# Nanobody mutants against a DUF4180 domain-containing protein

The target is a DUF4180 domain-containing protein from Bacteria candidate phyla.

Target sequence: MQAIEKNGIRYVSGIKGSKLIEKESDVNLVMEAAYEKDADRAMLYKENLPAEFTKLASGQAGMVLHKFMTYRMKLAVVVDKEDTEKGKFAEMVTEVNMHNNLFHVFTESETAEEWLVKEN

Starting nanobody, numbered sequentially along the chain: EVQLVESGGGLVQAGGSLRLSCAASGSIANSITLRWYRQAPGKQRELVASITRLGSTKYVDSVKGRFTISRDNAENTLYLQMNSLKPEDTAVYYCWDRKSARPDDQYWGQGTQVTVSS

Computed backbone of the complex, before any changes:
Amino acid sequence: MQAIEKNGIRYVSGIKGSKLIEKESDVNLVMEAAYEKDADRAMLYKENLPAEFTKLASGQAGMVLHKFMTYRMKLAVVVDKEDTEKGKFAEMVTEVNMHNNLFHVFTESETAEEWLVKEN
Amino acid sequence: EVQLVESGGGLVQAGGSLRLSCAASGSIANSITLRWYRQAPGKQRELVASITRLGSTKYVDSVKGRFTISRDNAENTLYLQMNSLKPEDTAVYYCWDRKSARPDDQYWGQGTQVTVSS
């Protein structure tokens, strides 16, 4: 993972094409890598996440979200546009983007970054 | 501004134990990392132990197995349990709180002296 600083705020970003999280213990490794770089915020691409992340019934999105929220790490996830257009995952995206201050889903890394580095 | 106050230092014989406390004036629950540093006379300040928001711990090799870092978020207190103390552990011990990802959002305590006699 790569540390990025914008507007005086640090976050860690996954690298496209790299798998970072396949099981629950891998979430801890991601969070520790962020803490090591003095970051409490992360951007993860769909490719960094378990293959069934966008299948809401798989429980993978819930597992990741719960860990990040428990430890108050702000998370932006960048997925494909199709993932946000229909189905249960898309319904979850609408709900979290309206009501959750620690977890949003985006289709472009530029908008994810803008959200991550807002002053809280 | 967060204030950190260390306590529990003192004079102890080699092989003895001490427990250091670091009382914070505000919440430590959301701090990214809490750490203990020490500075011996004539030496640079060095990391001793750290604990992350996740509860994961790291130690400098010279204290592994002897020192334990812990935190009590309800009491806003960071601890360092020091067992099997050696004369080379003699130093001023400082707590440090990394509150957030902002570079300026970190705080030092004033330190507590630990002296280990042979």

All structures and outcomes here are computed predictions, and none rests on an experiment.

## 1. Mutant I32N/R98N/S100H

Predicted affinity decreases with I32N/R98N/S100H. The swaps remove a hydrophobic side chain from CDR1 and a positive charge from CDR3, which also gains a histidine. Neither design is placed reliably on the target, so contacts cannot explain the difference. The starting nanobody remains the template, the design on which mutants are built.

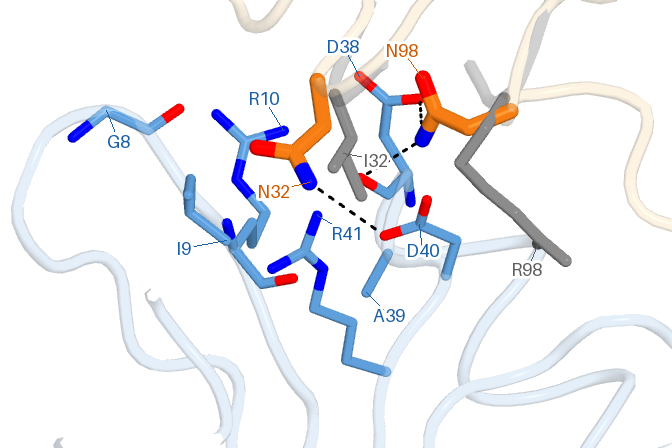
I32N/R98N near target Gly8, Ile9, Arg10 and Asp38 to Arg41, with the old binder laid onto the new pose (old side chains gray, new orange, target blue). The close-ups each come from a single predicted structure, whose polar contacts are dashed; the discussion ignores those that don't recur across predictions.

## 2. Mutant R53F/R98K/A101P

R53F/R98K/A101P has a negative predicted effect. CDR2 trades a charge for an aromatic ring, while CDR3 keeps its charge and gains a rigid proline. The binding mode remains uncertain and offers no explanation.

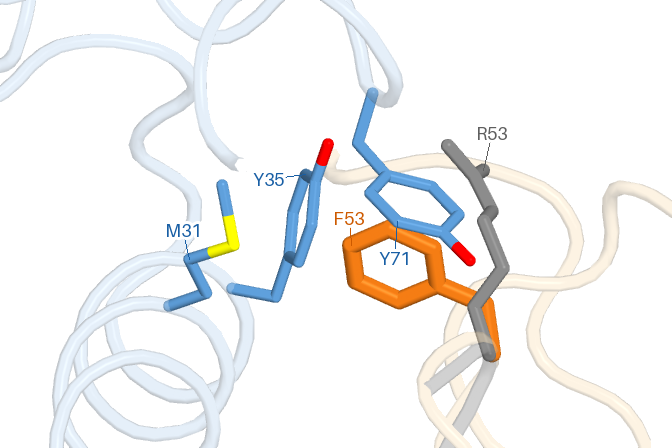
R53F near target Met31, Tyr35 and Tyr71, with the old binder laid onto the new pose.

## 3. Mutant T33N/A101L

The modelled interaction gets weaker with T33N/A101L. CDR1 gains an amide and CDR3 a larger hydrophobic side chain, but again there are no dependable contacts to compare.

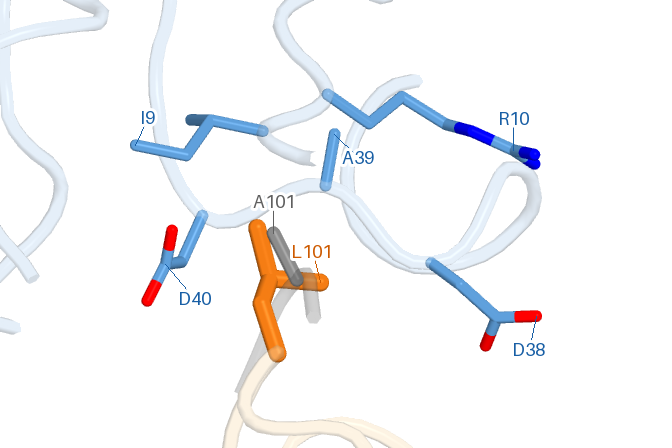
A101L near target Ile9, Arg10, Asp38, Ala39 and Asp40.

## 4. Mutant N30R/P103L

With N30R/P103L, predicted affinity increases greatly, and this mutant becomes the template. The complex is now well defined. In CDR3, Leu103 rests against target Glu5, Gly8 and Arg10 and forms a main-chain hydrogen bond with Gly8. Leucine has the backbone NH that proline lacks, which may allow this pairing. In CDR1, Arg30 touches target Arg72 despite their like charges. The chemistry points toward Leu103, although neither swap is tested alone.

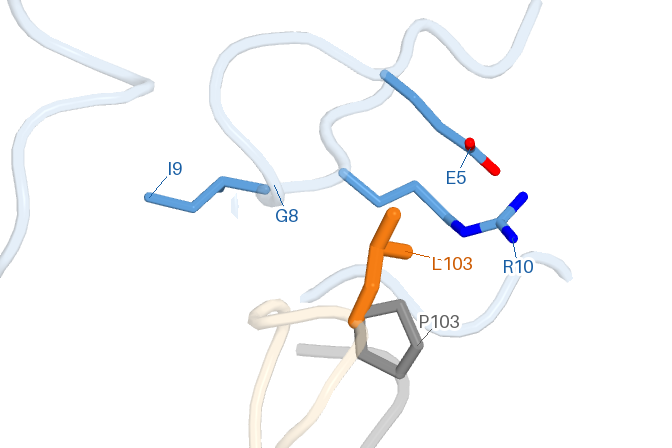
P103L near target Glu5, Gly8, Ile9 and Arg10.

## 5. Mutant T33V/S56G/R98K

The predicted effect of T33V/S56G/R98K is positive, and all three swaps join the template. Binder Val33 grazes target Tyr35 and Asp38, as threonine did, and Lys98 has less contact with Asp38 than arginine had. In CDR2, Gly56 hydrogen-bonds through its backbone to target Glu32, where serine only packed.

Elsewhere, binder Arg35 gains a hydrogen bond to the target Glu36 backbone, and binder Ala101 settles against target Arg10 and Ala39. Binder Arg53 loses its packing and salt bridge with target Asp40, and binder Arg30 its packing with target Arg72. The new hydrogen bonds may outweigh these losses.

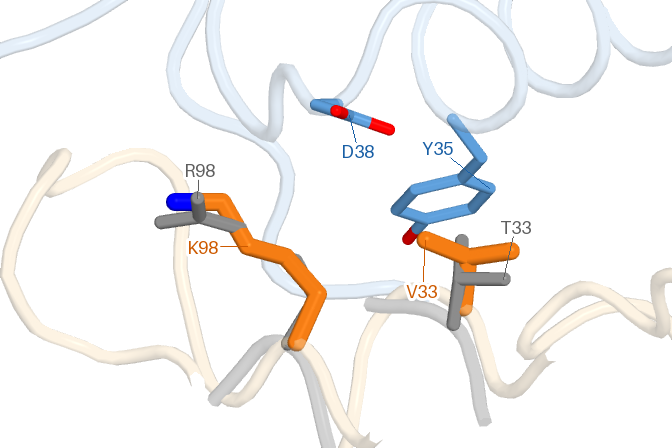
T33V/R98K near target Tyr35 and Asp38.

## 6. Mutant S50G/R53E/R102K

S50G/R53E/R102K makes the modelled interaction much weaker, leaving no reliable placement. In the template, Ser50 hydrogen-bonds to target Glu36, Arg53 contacts target Tyr35 and the Tyr71 backbone, and Arg102 forms a salt bridge with target Glu119. Glycine removes a bonding hydroxyl, and glutamate may be repelled by this acidic surface.

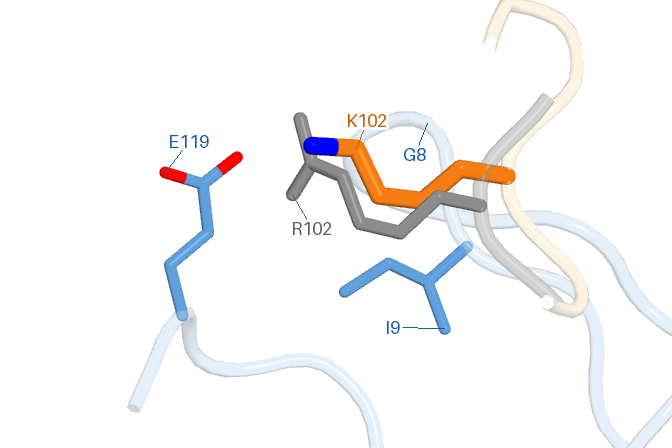
R102K near target Gly8, Ile9 and Glu119, with the mutant laid onto the template's pose.

## 7. Mutant L54F/K58Q

Predicted affinity decreases for L54F/K58Q. In CDR2, Phe54 meets the same target residues as leucine: Met31, Glu32, Tyr35 and Tyr71. Binder Gln58 hydrogen-bonds to target Glu36, against which lysine packed. These contacts do not account for the decline.

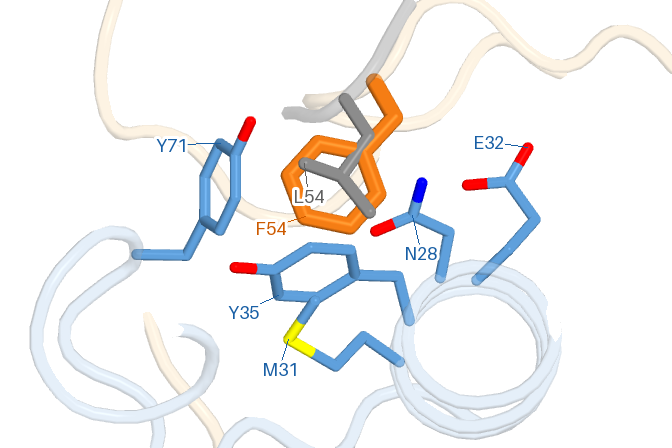
L54F near target Asn28, Met31, Glu32, Tyr35 and Tyr71.

## 8. Mutant I32K/S50Q/L103P

I32K/S50Q/L103P has a strongly negative predicted effect, and the binding mode becomes uncertain. The template's Ile32 lies against target Tyr35, Asp38, Ala39 and Asp40, a site that may suit a compact hydrophobe better than lysine despite its acids. Binder Gln50 may be too long to reproduce serine's bond to target Glu36, and Pro103 cannot donate a backbone hydrogen bond.

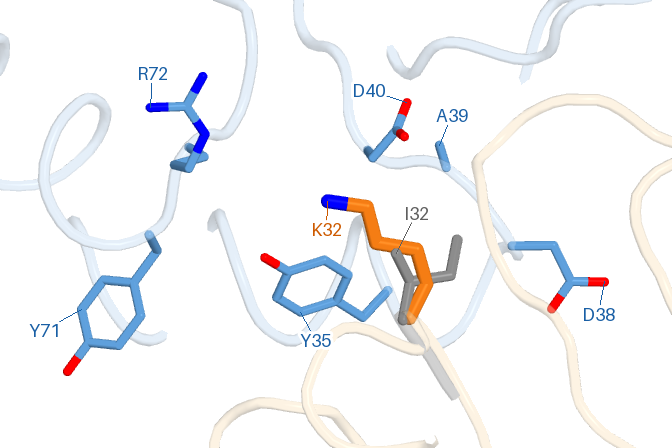
I32K near target Tyr35, Asp38 to Asp40, Tyr71 and Arg72, overlaid on the template's pose.

## 9. Mutant T52N/L103G

The modelled interaction gets far weaker with T52N/L103G, and no trustworthy complex emerges. The template's Thr52, in CDR2, hydrogen-bonds to target Glu32 and fits against Glu32, Tyr35 and Glu36 on the target helix. Asparagine may not match that geometry, while glycine at binder position 103 removes the side chain that lay against target Glu5 and Gly8.

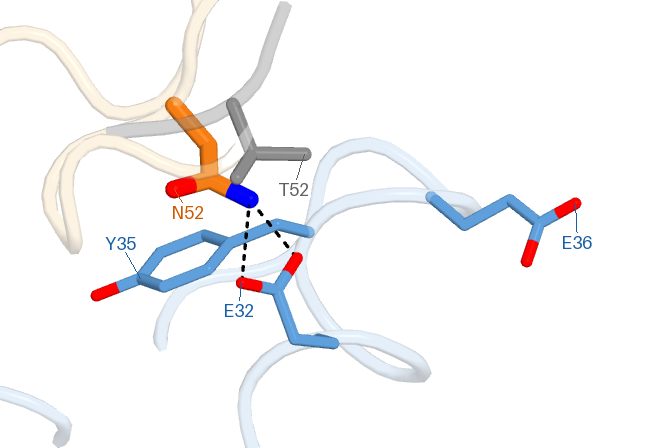
T52N near target Glu32, Tyr35 and Glu36.

## 10. Mutant L54F/G55N

For L54F/G55N, the predicted effect is negative. Binder Phe54 again keeps leucine's partners, whereas Asn55 loses glycine's faint contact with target Glu32. The ring may fit less well, or the CDR2 turn may prefer glycine's flexibility.

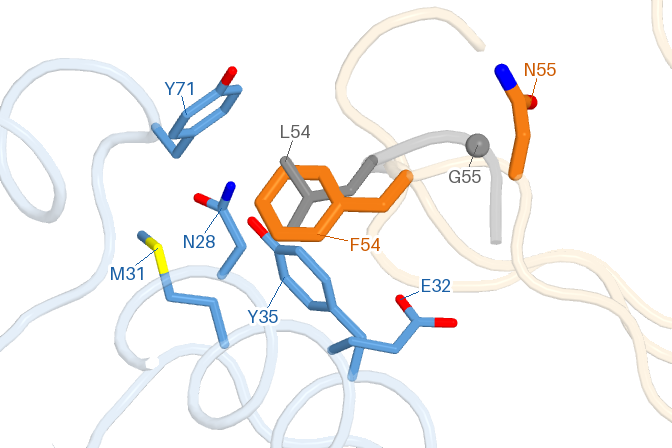
L54F/G55N near target Asn28, Met31, Glu32, Tyr35 and Tyr71.

## 11. Mutant I32L/R53K/S100Y

Predicted affinity decreases sharply with I32L/R53K/S100Y, which cannot be positioned with confidence. Leucine reshapes the binder side chain facing target Tyr35 and Asp38 to Asp40, and lysine may miss arginine's hydrogen bond to the target Tyr71 backbone. Binder Ser100 only skims target Asp38 and Asp40, so tyrosine could crowd that loop.

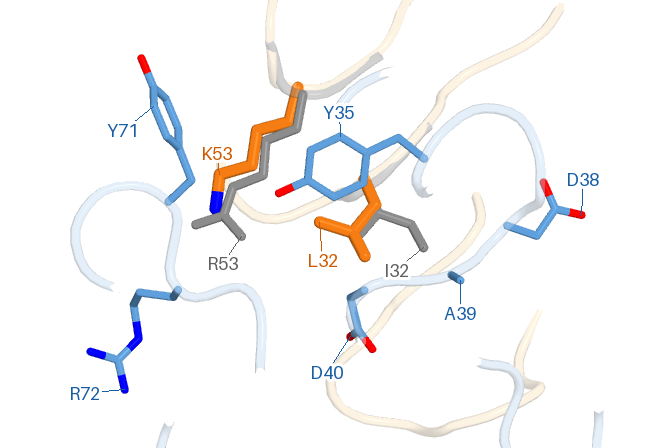
I32L/R53K near target Tyr35, Asp38 to Asp40, Tyr71 and Arg72, overlaid on the template's pose.

## 12. Mutant G56S/L103P

G56S/L103P makes the modelled interaction much weaker. Both swaps restore starting residues, and the placement is again unreliable. The template's Gly56 and Leu103 bond through their backbones to target Glu32 and Gly8, respectively, so altered main-chain geometry at either site could be responsible.

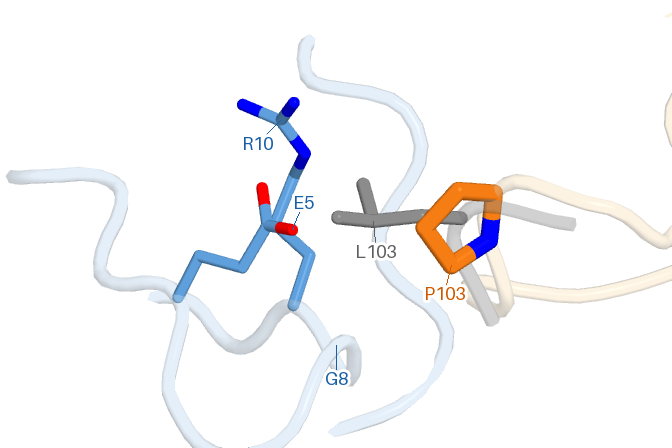
L103P near target Glu5, Gly8 and Arg10.

## 13. Mutant R35H/L54Y

The predicted effect of R35H/L54Y is strongly negative, with no defined binding mode. In CDR1, the template's Arg35 forms a salt bridge with target Asp38 and a hydrogen bond to the target Glu36 backbone. Histidine, shorter and mostly neutral, is unlikely to do both. Tyrosine may also be too bulky for the site that binder Leu54 occupies.

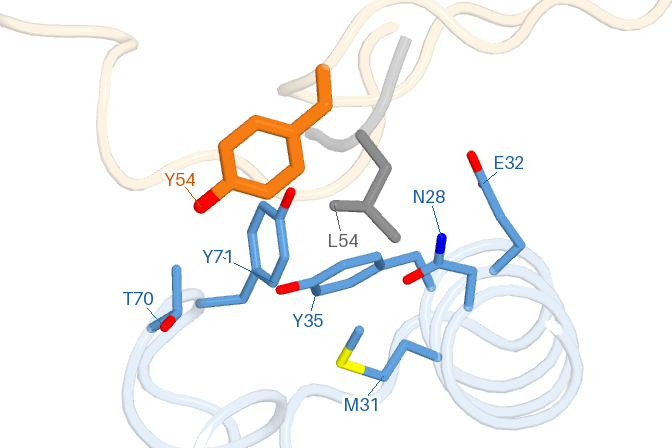
L54Y near target Asn28, Met31, Glu32, Tyr35, Thr70 and Tyr71, overlaid on the template's pose.

## 14. Mutant G56I/L103D

With G56I/L103D, predicted affinity decreases greatly and the complex loses definition. A branched residue at binder position 56 may disturb the backbone bond to target Glu32. Binder Asp103 would put a negative charge where leucine touched target Glu5, probably an unfavorable pairing.

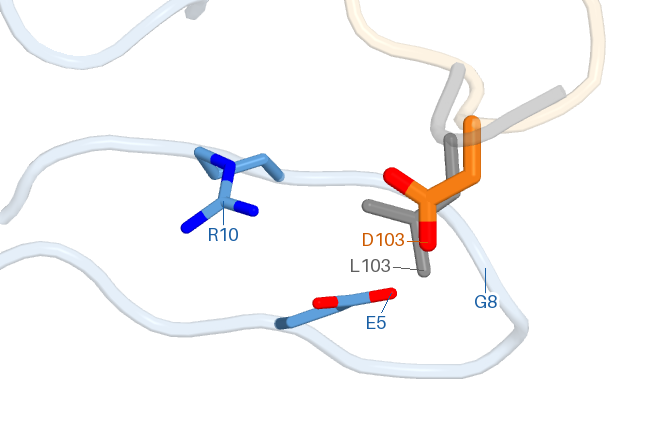
L103D near target Glu5, Gly8 and Arg10.

## 15. Mutant R30G/L103P

The modelled interaction gets far weaker with R30G/L103P. Binder Gly30 removes the like-charge approach to target Arg72 but makes no lasting contact. Binder Pro103 still touches target Gly8, yet loses the main-chain bond to it and the packing against target Glu5. Nearby, binder Ala101 loses its main-chain bond to target Arg10 and its packing with target Asp40, suggesting that proline unsettles this stretch of CDR3.

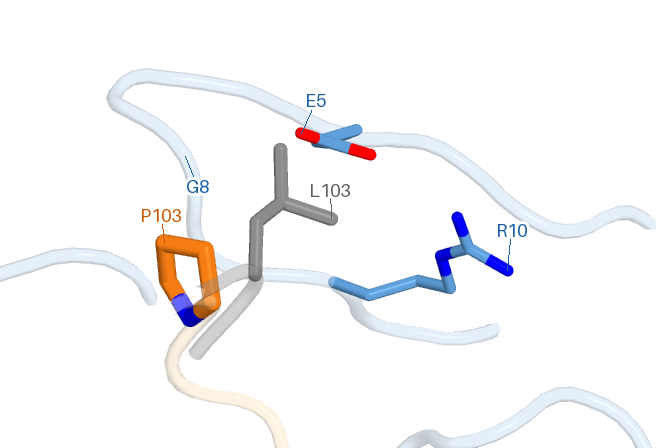
L103P near target Glu5, Gly8 and Arg10.

## 16. Mutant R53Y/W96H

Predicted affinity increases with R53Y/W96H, which becomes the template. Binder Tyr53 gives up arginine's hydrogen bond to the target Tyr71 backbone and lies against both Tyr35 and Tyr71 of the target. In CDR3, His96 has no persistent contact, whereas tryptophan brushed target Asp38. Aromatic packing plausibly explains the gain, but the two swaps are not separated.

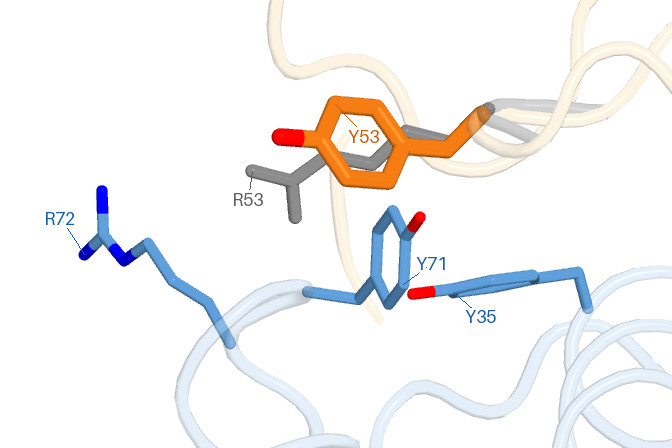
R53Y near target Tyr35, Tyr71 and Arg72.

## 17. Mutant V33W/R102N

V33W/R102N has a large negative predicted effect and leaves the placement in doubt. In the current template, Val33 only grazes target Tyr35 and Asp38, and Arg102 lightly touches target Gly8 and Ile9. Little direct contact is at stake, so tryptophan's bulk may instead obstruct the approach to the target helix.

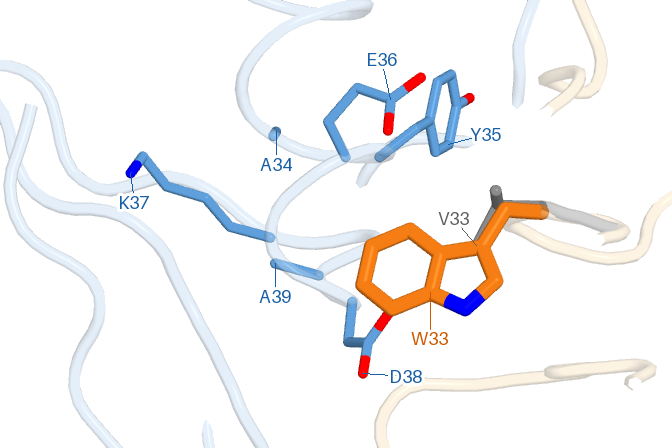
V33W near target Ala34 to Ala39, overlaid on the template's pose.

## 18. Mutant R35Y/T52K

Predicted affinity decreases steeply for R35Y/T52K, and no dependable complex forms in the model. Tyrosine cannot replace binder Arg35's salt bridge with target Asp38. Lysine complements the charge of target Glu32 and Glu36, but may be too long for the space binder Thr52 fills.

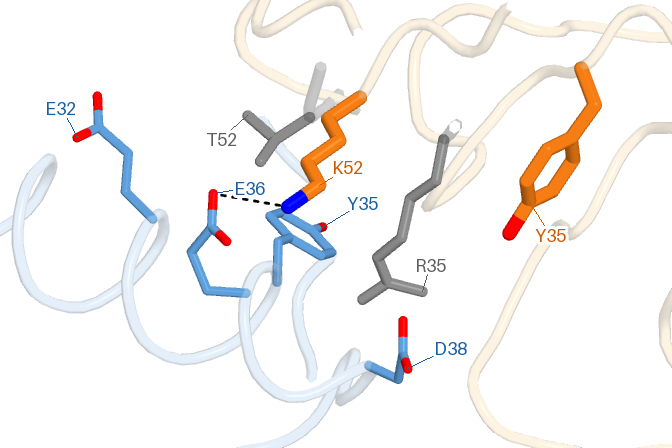
R35Y/T52K near target Glu32, Tyr35, Glu36 and Asp38.

## 19. Mutant L54F/L103Y

L54F/L103Y makes the modelled interaction much weaker. Binder Phe54 retains target Met31, Glu32, Tyr35 and Tyr71 as partners, and binder Tyr103 keeps the packing and main-chain bond with target Gly8. The unchanged contacts leave this loss unexplained.

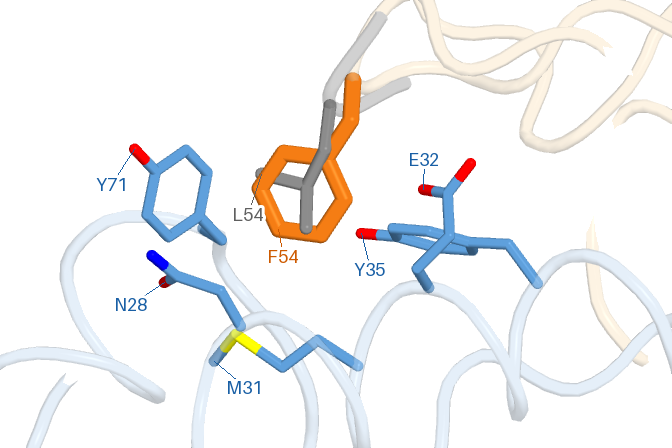
L54F near target Asn28, Met31, Glu32, Tyr35 and Tyr71.

## What the predictions favor

The best design is mutant 16, which carries N30R/T33V/R53Y/S56G/W96H/R98K/P103L and has a far stronger modelled interaction than the starting nanobody.

Final sequence: EVQLVESGGGLVQAGGSLRLSCAASGSIARSIVLRWYRQAPGKQRELVASITYLGGTKYVDSVKGRFTISRDNAENTLYLQMNSLKPEDTAVYYCHDKKSARLDDQYWGQGTQVTVSS

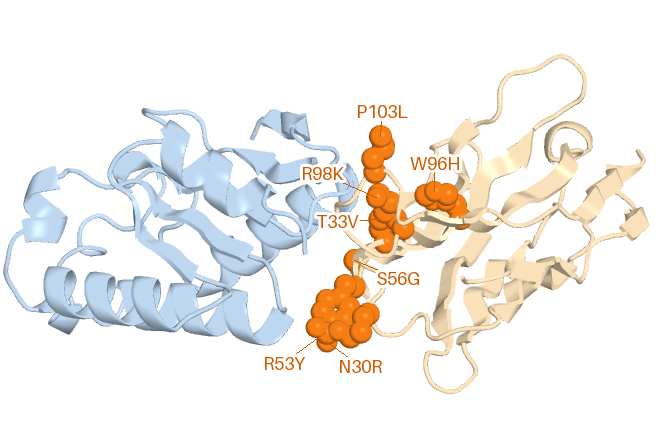
The final complex, with the target pale blue, the binder pale orange and side chains that differ from the start as orange spheres.

The predictions favor a binder that combines polar bonds to the target's acidic helix with packing around target Tyr35 and Tyr71. In CDR2, the small hydroxyl residues Ser50 and Thr52 bond to target Glu36 and Glu32, respectively, and Gly56 offers its backbone to Glu32. The binder's aromatic Tyr53 and aliphatic Leu54 cover the target tyrosines. In CDR1, hydrophobic Ile32 lies along target Asp38 to Asp40, and the long, positive Arg35 pairs with Asp38. In CDR3, small Ala101 and aliphatic Leu103 make main-chain bonds to target Arg10 and Gly8.

The predictions disfavor proline, glycine, aspartate or tyrosine at binder position 103, aromatic rings at 54, great bulk at 33, and replacement of Ile32, Arg35, Ser50, Thr52 or Gly56. Mutants adding lysine at 32 or 52 fare poorly despite the acidic surface, suggesting that fit matters as well as charge. Every mutant combines swaps, so these preferences for single positions remain inferences.